# Nanobody design against a Thalassolituus glutaredoxin family protein

The target is a glutaredoxin family protein from Thalassolituus.

Target sequence: MQRILILLIAAGAAYYVLNPSSSGTTPSAASGRVYIEPGAYRNVQVELYATDWCPYCKQARAFMDKEGISYIEYNVEQDVAALQRQKALLGEKYNPSKANVPFFVANGHTKKGYSEARFIKFLQIAAAAPK

Starting nanobody, numbered sequentially: QVQLVESGGGLVQAGGSLRLSCAASGSLSNIISMGWYRQAPGKQRELVAAILSRGGRIYADSVKGRFTISRDNAKNTVYLQMNSLKPGDTAVYYCNLERRSRGIDYEYWGQGTQVTVSS

This is the structural model for those sequences.
Amino acid sequence: MQRILILLIAAGAAYYVLNPSSSGTTPSAASGRVYIEPGAYRNVQVELYATDWCPYCKQARAFMDKEGISYIEYNVEQDVAALQRQKALLGEKYNPSKANVPFFVANGHTKKGYSEARFIKFLQIAAAAPK
Amino acid sequence: QVQLVESGGGLVQAGGSLRLSCAASGSLSNIISMGWYRQAPGKQRELVAAILSRGGRIYADSVKGRFTISRDNAKNTVYLQMNSLKPGDTAVYYCNLERRSRGIDYEYWGQGTQVTVSS
Repeated sequence: MQRILILLIAAGAAYYVLNPSSSGTTPSAASGRVYIEPGAYRNVQVELYATDWCPYCKQARAFMDKEGISYIEYNVEQDVAALQRQKALLGEKYNPSKANVPFFVANGHTKKGYSEARFIKFLQIAAAAPK
Repeated sequence: QVQLVESGGGLVQAGGSLRLSCAASGSLSNIISMGWYRQAPGKQRELVAAILSRGGRIYADSVKGRFTISRDNAKNTVYLQMNSLKPGDTAVYYCNLERRSRGIDYEYWGQGTQVTVSS
């Protein structure tokens, strides 16, 4: 039962293994396993700073729409206040000579750029953040 | 500011084991996560495993049960124990560290270490 469901869920979720046999991992789980709730990152609200033309922004929208992830989008070419917030949140990472989109904020965490693997991890970090 | 040095890669036969190490140095306050990604030729980089500072471990489904991530806090080192290796595990493995400074999340990468699993 758990193994089939973990297959469906574990694409972006963690499964914690208690390893008593000396592999150096020490997550504490009783005889069962410690894991992150399947699909937990789908309940994270995301702020997306983007443009209409940005290909990686399109990929991010498509992923969030497919996964049912709630997001608010700011167009940084049309919304001066959003652009100023993006600059502040990126700080030294803001590059006036290069694209700074997509940029994500969720539960106080930030991420510049998109790949599916990095974004799934970002969502899990945000889901684990204190509220 | 943060330097990550991977070691432990190499050539191994299918069914074998390897242990990767990643030693972190530099400005290591407020670590959010440490972990491993991999990239095979012609494929996108994928998450393999990560340790979150808030008490979680993440494994890709393809490695769950075979790979174990662990951390030695005294040495600022993360390990990836890779058992029951398959040819499909052949890739460059990259250490990744994320930390927070002054409200900004920063991401750092190692140079990568090659793992080759022969059939």

All structures and outcomes here come from computational predictions of the interface, and none is measured.

## Around the target's H109 and K121

Problem: What happens when the binder's CDR3 takes the mutation D105R?

Solution: The modelled interface deteriorates sharply. D105 hydrogen-bonds to the target's H109 and T110, on a strand, and through its backbone to K93. The mutant has no reliable placement, suggesting that a long, positive arginine cannot replace this compact acid.

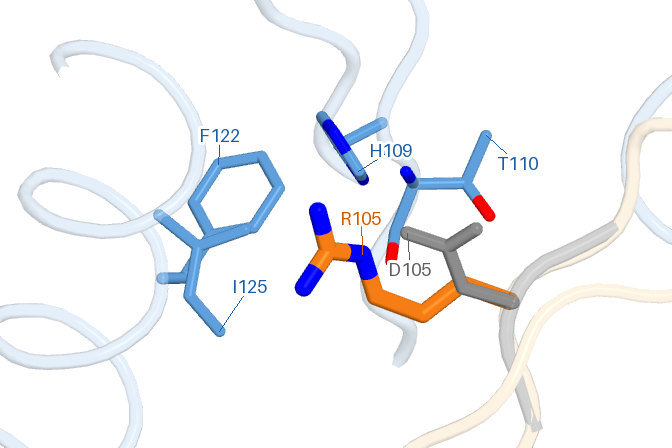
D105R overlaid on the earlier pose near target H109 and T110, with the old side chain gray, the new orange and target residues blue. Dashes in these pictures mark polar contacts in a single prediction; the text counts only contacts that most of the models share.

Problem: How does S33R, in CDR1, fare?

Solution: The predicted effect is negative. S33 hydrogen-bonds to K121 on a target helix, whereas the mutant's position is uncertain. Arginine probably crowds that lysine and may repel it.

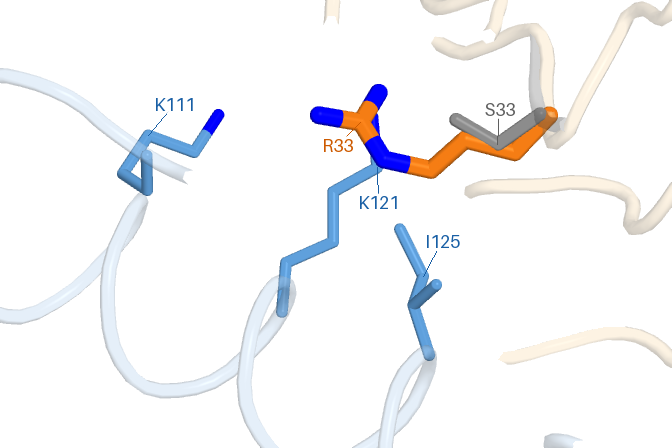
S33R overlaid on the earlier pose near target K111, K121 and I125.

Problem: What about I58W in CDR2 together with D105H?

Solution: The pair is computed to be strongly unfavorable, and no dependable complex emerges. Rings replace both the isoleucine resting on target Q124 and the aspartate bonded to the strand. Either could be responsible.

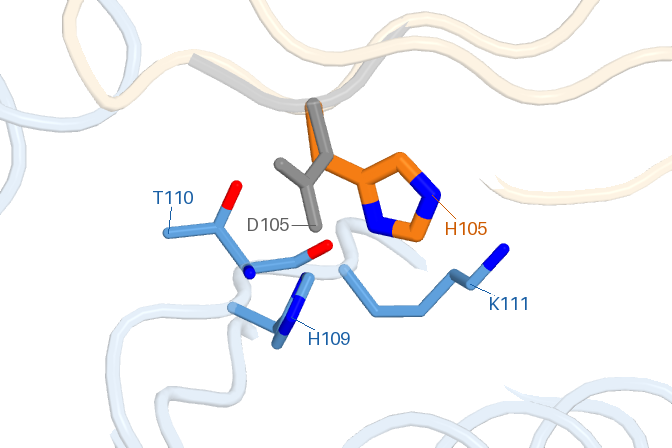
D105H overlaid on the earlier pose near target H109, T110 and K111.

Problem: What does I32V do in CDR1?

Solution: The modelled interface is about as good as before. Valine, one carbon smaller, still lies against target H109 and I125, although the binder shifts and D105 loses a hydrogen bond to the target's T110 backbone. The starting sequence remains the working design.

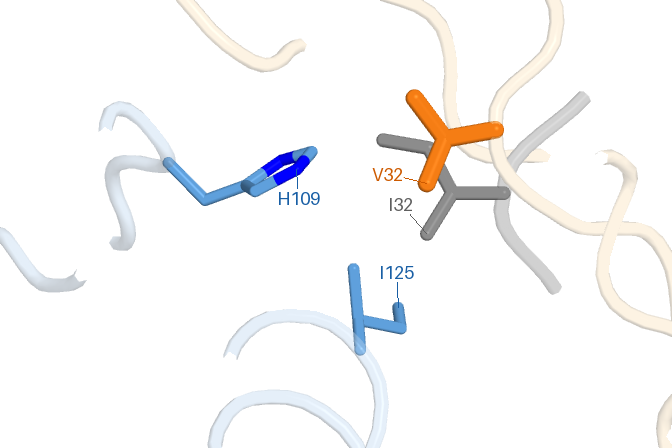
I32V beside target H109 and I125.

## CDR2 and the acidic residues of CDR3

Problem: How do L52I and I58V, both in CDR2, fare together?

Solution: The predicted effect is neutral, and neither is kept. Position 52 adds target Q124 to its contact with I125, while V58 only grazes Q124, V34 and Y35. The binder shifts, and its Y106 gains a hydrogen bond to target E92. Gains and losses may cancel.

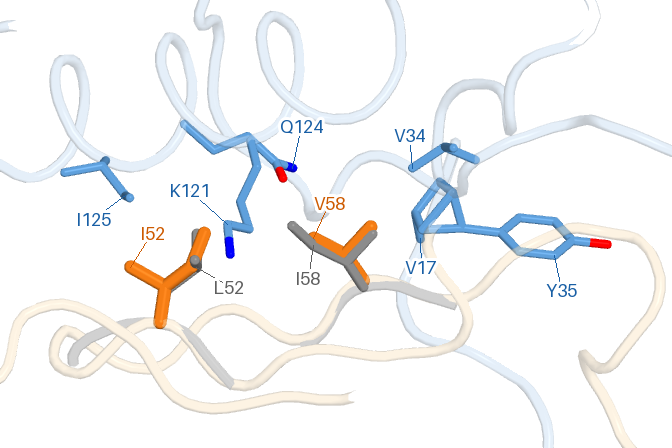
L52I and I58V near target V34, Y35, Q124 and I125, with the old binder overlaid on the new pose.

Problem: And if I58V accompanies D105Y?

Solution: This mutant is predicted to diminish binding greatly, and it cannot be placed reliably. Since I58V was tolerated alongside L52I, suspicion falls on the bulky tyrosine replacing the aspartate at the target's strand.

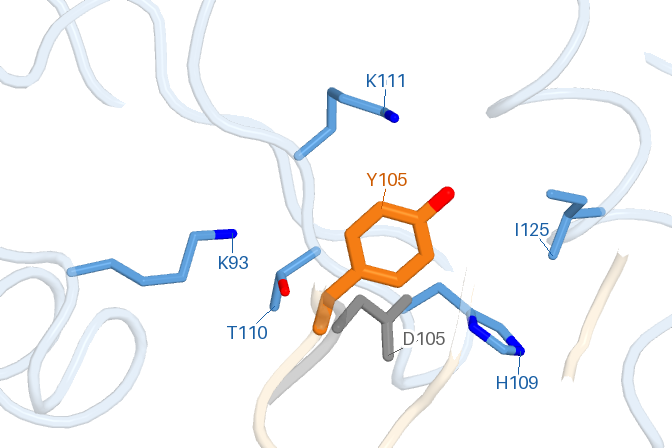
D105Y overlaid on the earlier pose near target K93, H109 and T110.

Problem: What follows from E98D in CDR3?

Solution: The modelled interface deteriorates. E98 forms salt bridges with target K111 and K121. Aspartate keeps the charge, yet the pose becomes uncertain, perhaps because the shorter side chain cannot reach both lysines.

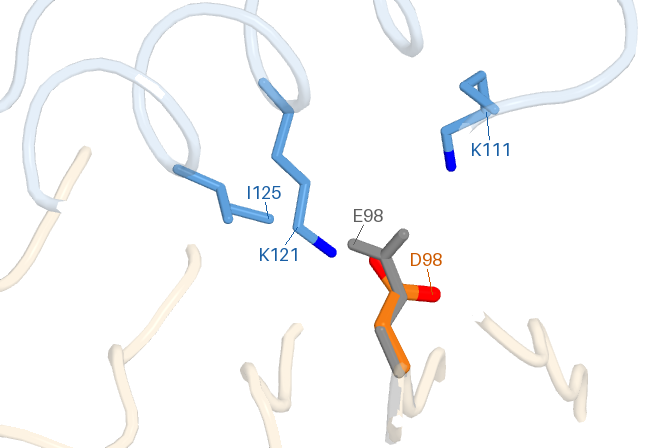
E98D overlaid on the earlier pose near target K111 and K121.

Problem: What if D105Y is paired with R54N in CDR2?

Solution: The predicted effect is strongly negative, with no trustworthy pose. R54 originally rests on target P130, and shortening it may matter, but D105Y is common to this mutant and the earlier large setback with I58V.

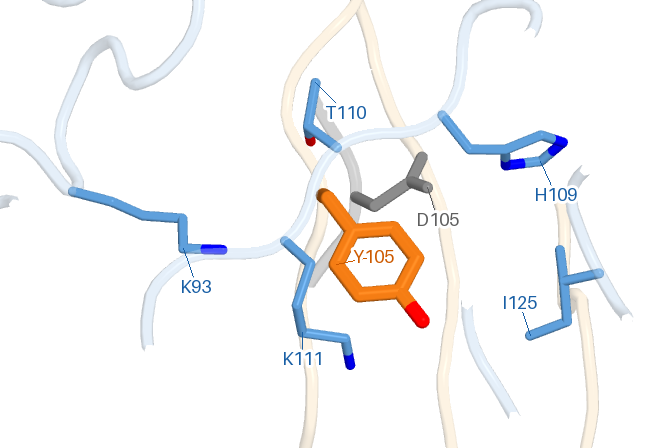
D105Y laid onto the earlier pose beside target H109, T110 and K111.

Problem: How does the binder respond to S33I with G55S, in CDR1 and CDR2?

Solution: The combination is computed to be unfavorable, and its placement is unresolved. Isoleucine lacks the hydroxyl that bonds to target K121, while G55 only brushes target Y16. Losing that hydroxyl could explain both mutants at position 33, though G55S may contribute here.

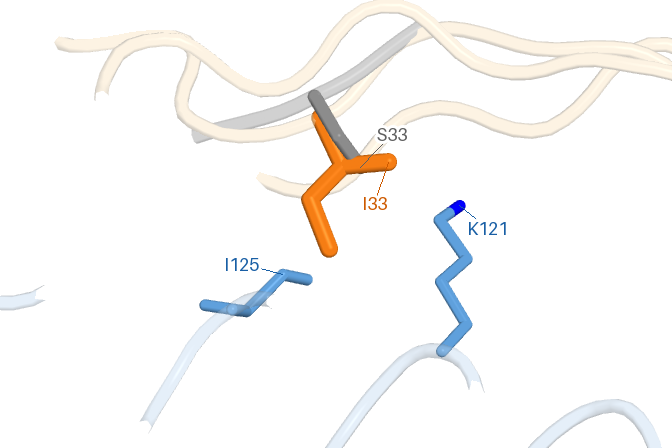
S33I overlaid on the earlier pose near target K121 and I125.

Problem: What does E107D do in CDR3?

Solution: It is predicted to diminish binding severely. E107 makes salt bridges with target K111 and R118, and the mutant finds no convincing pose. As at position 98, reach seems to matter as well as charge.

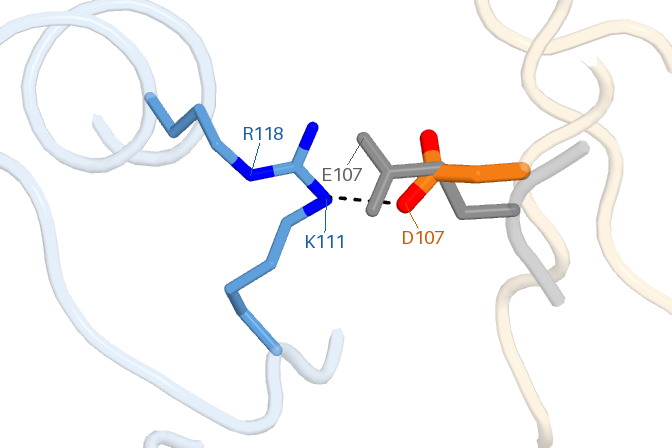
E107D with target K111 and R118.

## CDR2 and the later part of CDR3

Problem: What is the effect of R57I in CDR2?

Solution: The modelled interface improves, and this becomes the working design. R57 only skims target Y15 and Y16. After a shift in pose, the backbone of I57 hydrogen-bonds to those of target V34 and I36. Binder L52 and I58 now contact I36, and Y59 meets target Y35. Isoleucine's preference for an extended backbone may encourage this pairing.

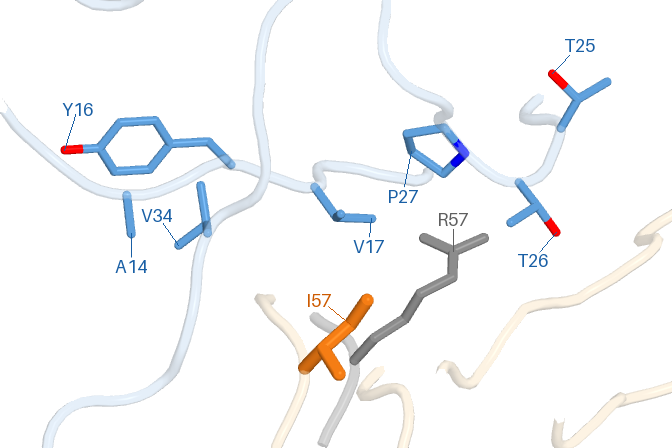
R57I with target residues including Y16, P27 and V34.

Problem: How do I104K and E107D fare together in CDR3?

Solution: They are computed to be highly unfavorable, leaving the pose undetermined. I104 lies against target K93, where another lysine could be repelled. However, E107D was very costly alone, so the effect of I104K remains unknown.

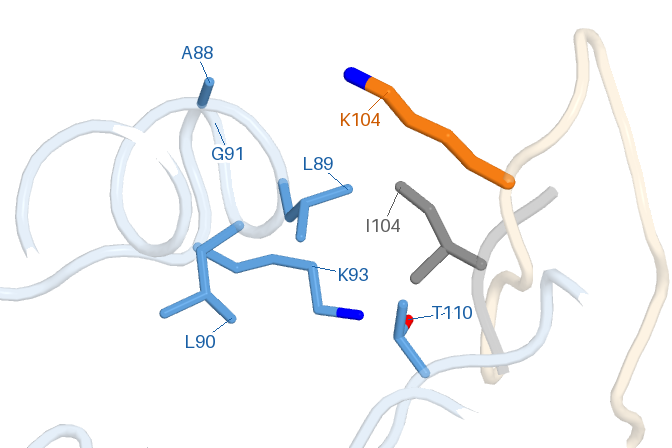
I104K near target L89, L90, K93 and T110.

Problem: What comes of G55D in CDR2 with Y106D in CDR3?

Solution: The pair is predicted to boost binding substantially, and both join the working design. G55 had no consistent partner, whereas D55 contacts target G32 and R33 and bonds backbone to backbone with V34. Y106 hydrogen-bonded to target E92 and leaned on K93; D106 instead forms a salt bridge with K93.

The binder shifts, its R102 pairs with target E92, and its D105 loses the backbone bond to K93. Both new acids sit near positive target residues, which plausibly helps, but their contributions cannot be separated.

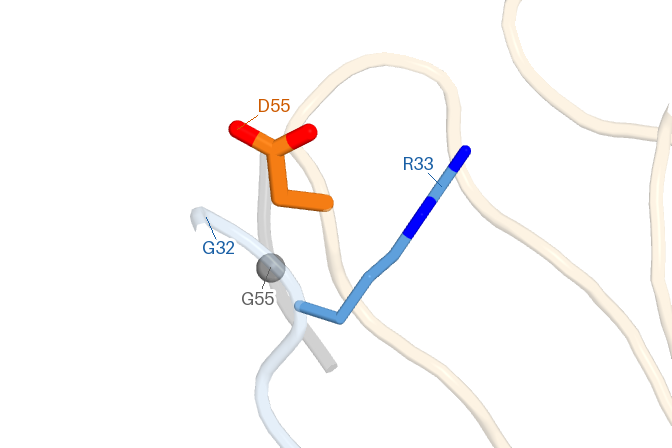
G55D beside target G32 and R33.

## CDR2 and the target's strand and loops

Problem: What happens with L52I and R54Y in CDR2?

Solution: The predicted effect is positive, and both are carried forward. I52 retains leucine's contacts with target R33, I36 and I125. Where R54 rested on target P130, Y54 spreads across H109, A128, A129 and P130 and hydrogen-bonds to H109. The pose shifts, bringing binder I51 against target R33. The tyrosine's ring and hydroxyl likely explain the gain, though it is not tested alone.

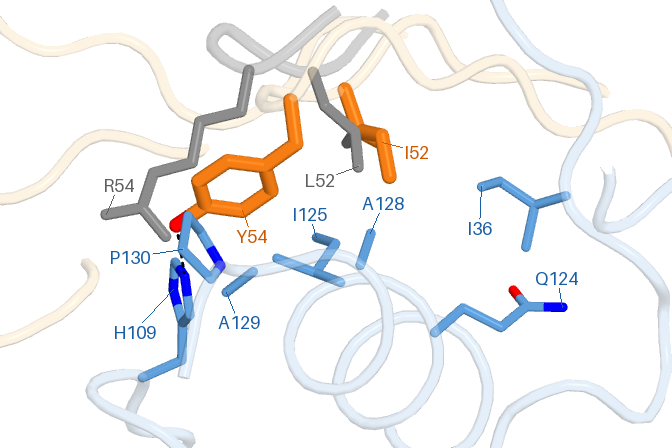
R54Y and L52I among target I36, H109, I125, A128, A129 and P130.

Problem: How does Y59K in CDR2 fare with D105S?

Solution: The modelled interface deteriorates markedly. K59 maintains tyrosine's contact with target Y35, but S105 only grazes T110 and K111, giving up aspartate's hydrogen bonds to H109 and T110. Binder R100 gains a bond to H109, evidently without compensating. Position 105 is the likelier cause, suggesting that small size alone is insufficient there.

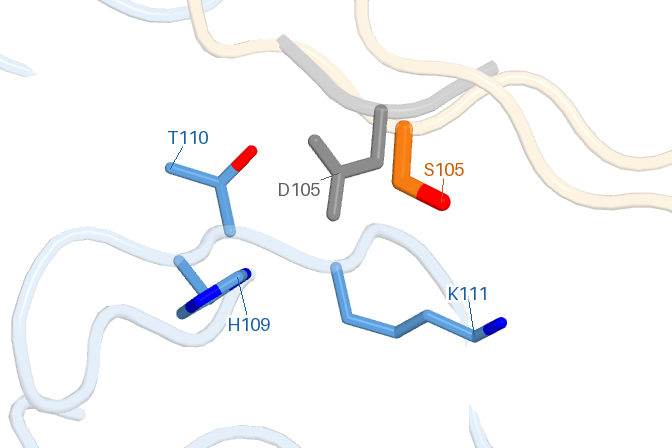
D105S near target H109, T110 and K111.

Problem: What about G56Y with I57F in CDR2?

Solution: This mutant is computed to be unfavorable. Y56 packs against target V34, I36 and A128, far more contact than glycine makes. F57 still touches target R33 and Y35 but loses the backbone bond to I36. As the pose shifts, binder D55 loses its bond to V34 and I51 leaves R33. The added bulk seems to disturb the backbone pairing.

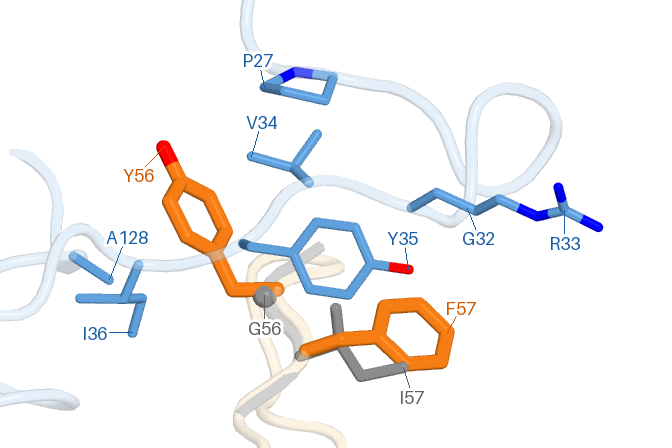
G56Y and I57F near target R33, V34, Y35, I36 and A128.

## The whole interface

The best design carries L52I, R54Y, G55D, R57I and Y106D. Its modelled interface is confidently placed and greatly improved over the start.

Final sequence: QVQLVESGGGLVQAGGSLRLSCAASGSLSNIISMGWYRQAPGKQRELVAAIISYDGIIYADSVKGRFTISRDNAKNTVYLQMNSLKPGDTAVYYCNLERRSRGIDDEYWGQGTQVTVSS

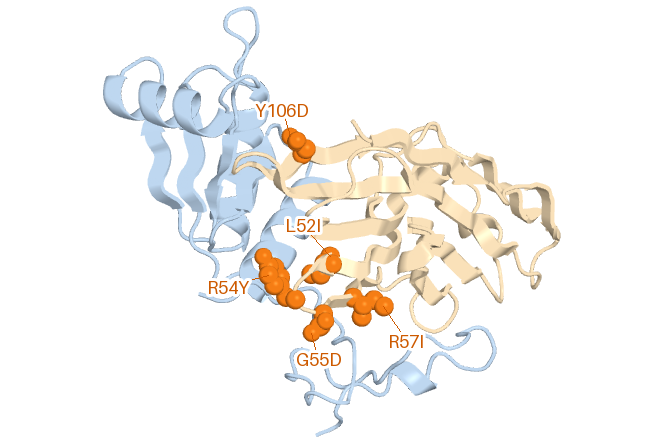
The final complex, with the target pale blue, the binder pale orange and the mutated side chains as orange spheres.

The predictions favor acidic side chains of the proper length against the target's positive residues: E98 for K111 and K121, E107 for K111 and R118, and D106 for K93. They also favor D105 at the target's H109–T110 strand, S33 facing target K121, and isoleucine or valine at binder position 32 against target H109 and I125.

In CDR2, they favor backbone pairing with the target's R33–I36 loop through D55 and I57, with G56 between them. Aliphatic side chains at 52 and 58 cover target I36, Q124 and I125, while Y54 lies over target H109 and A128–P130.

The changes to avoid, by these predictions, are replacing D105, shortening either glutamate, putting a larger side chain at 33, and placing aromatic rings at 56 and 57 together.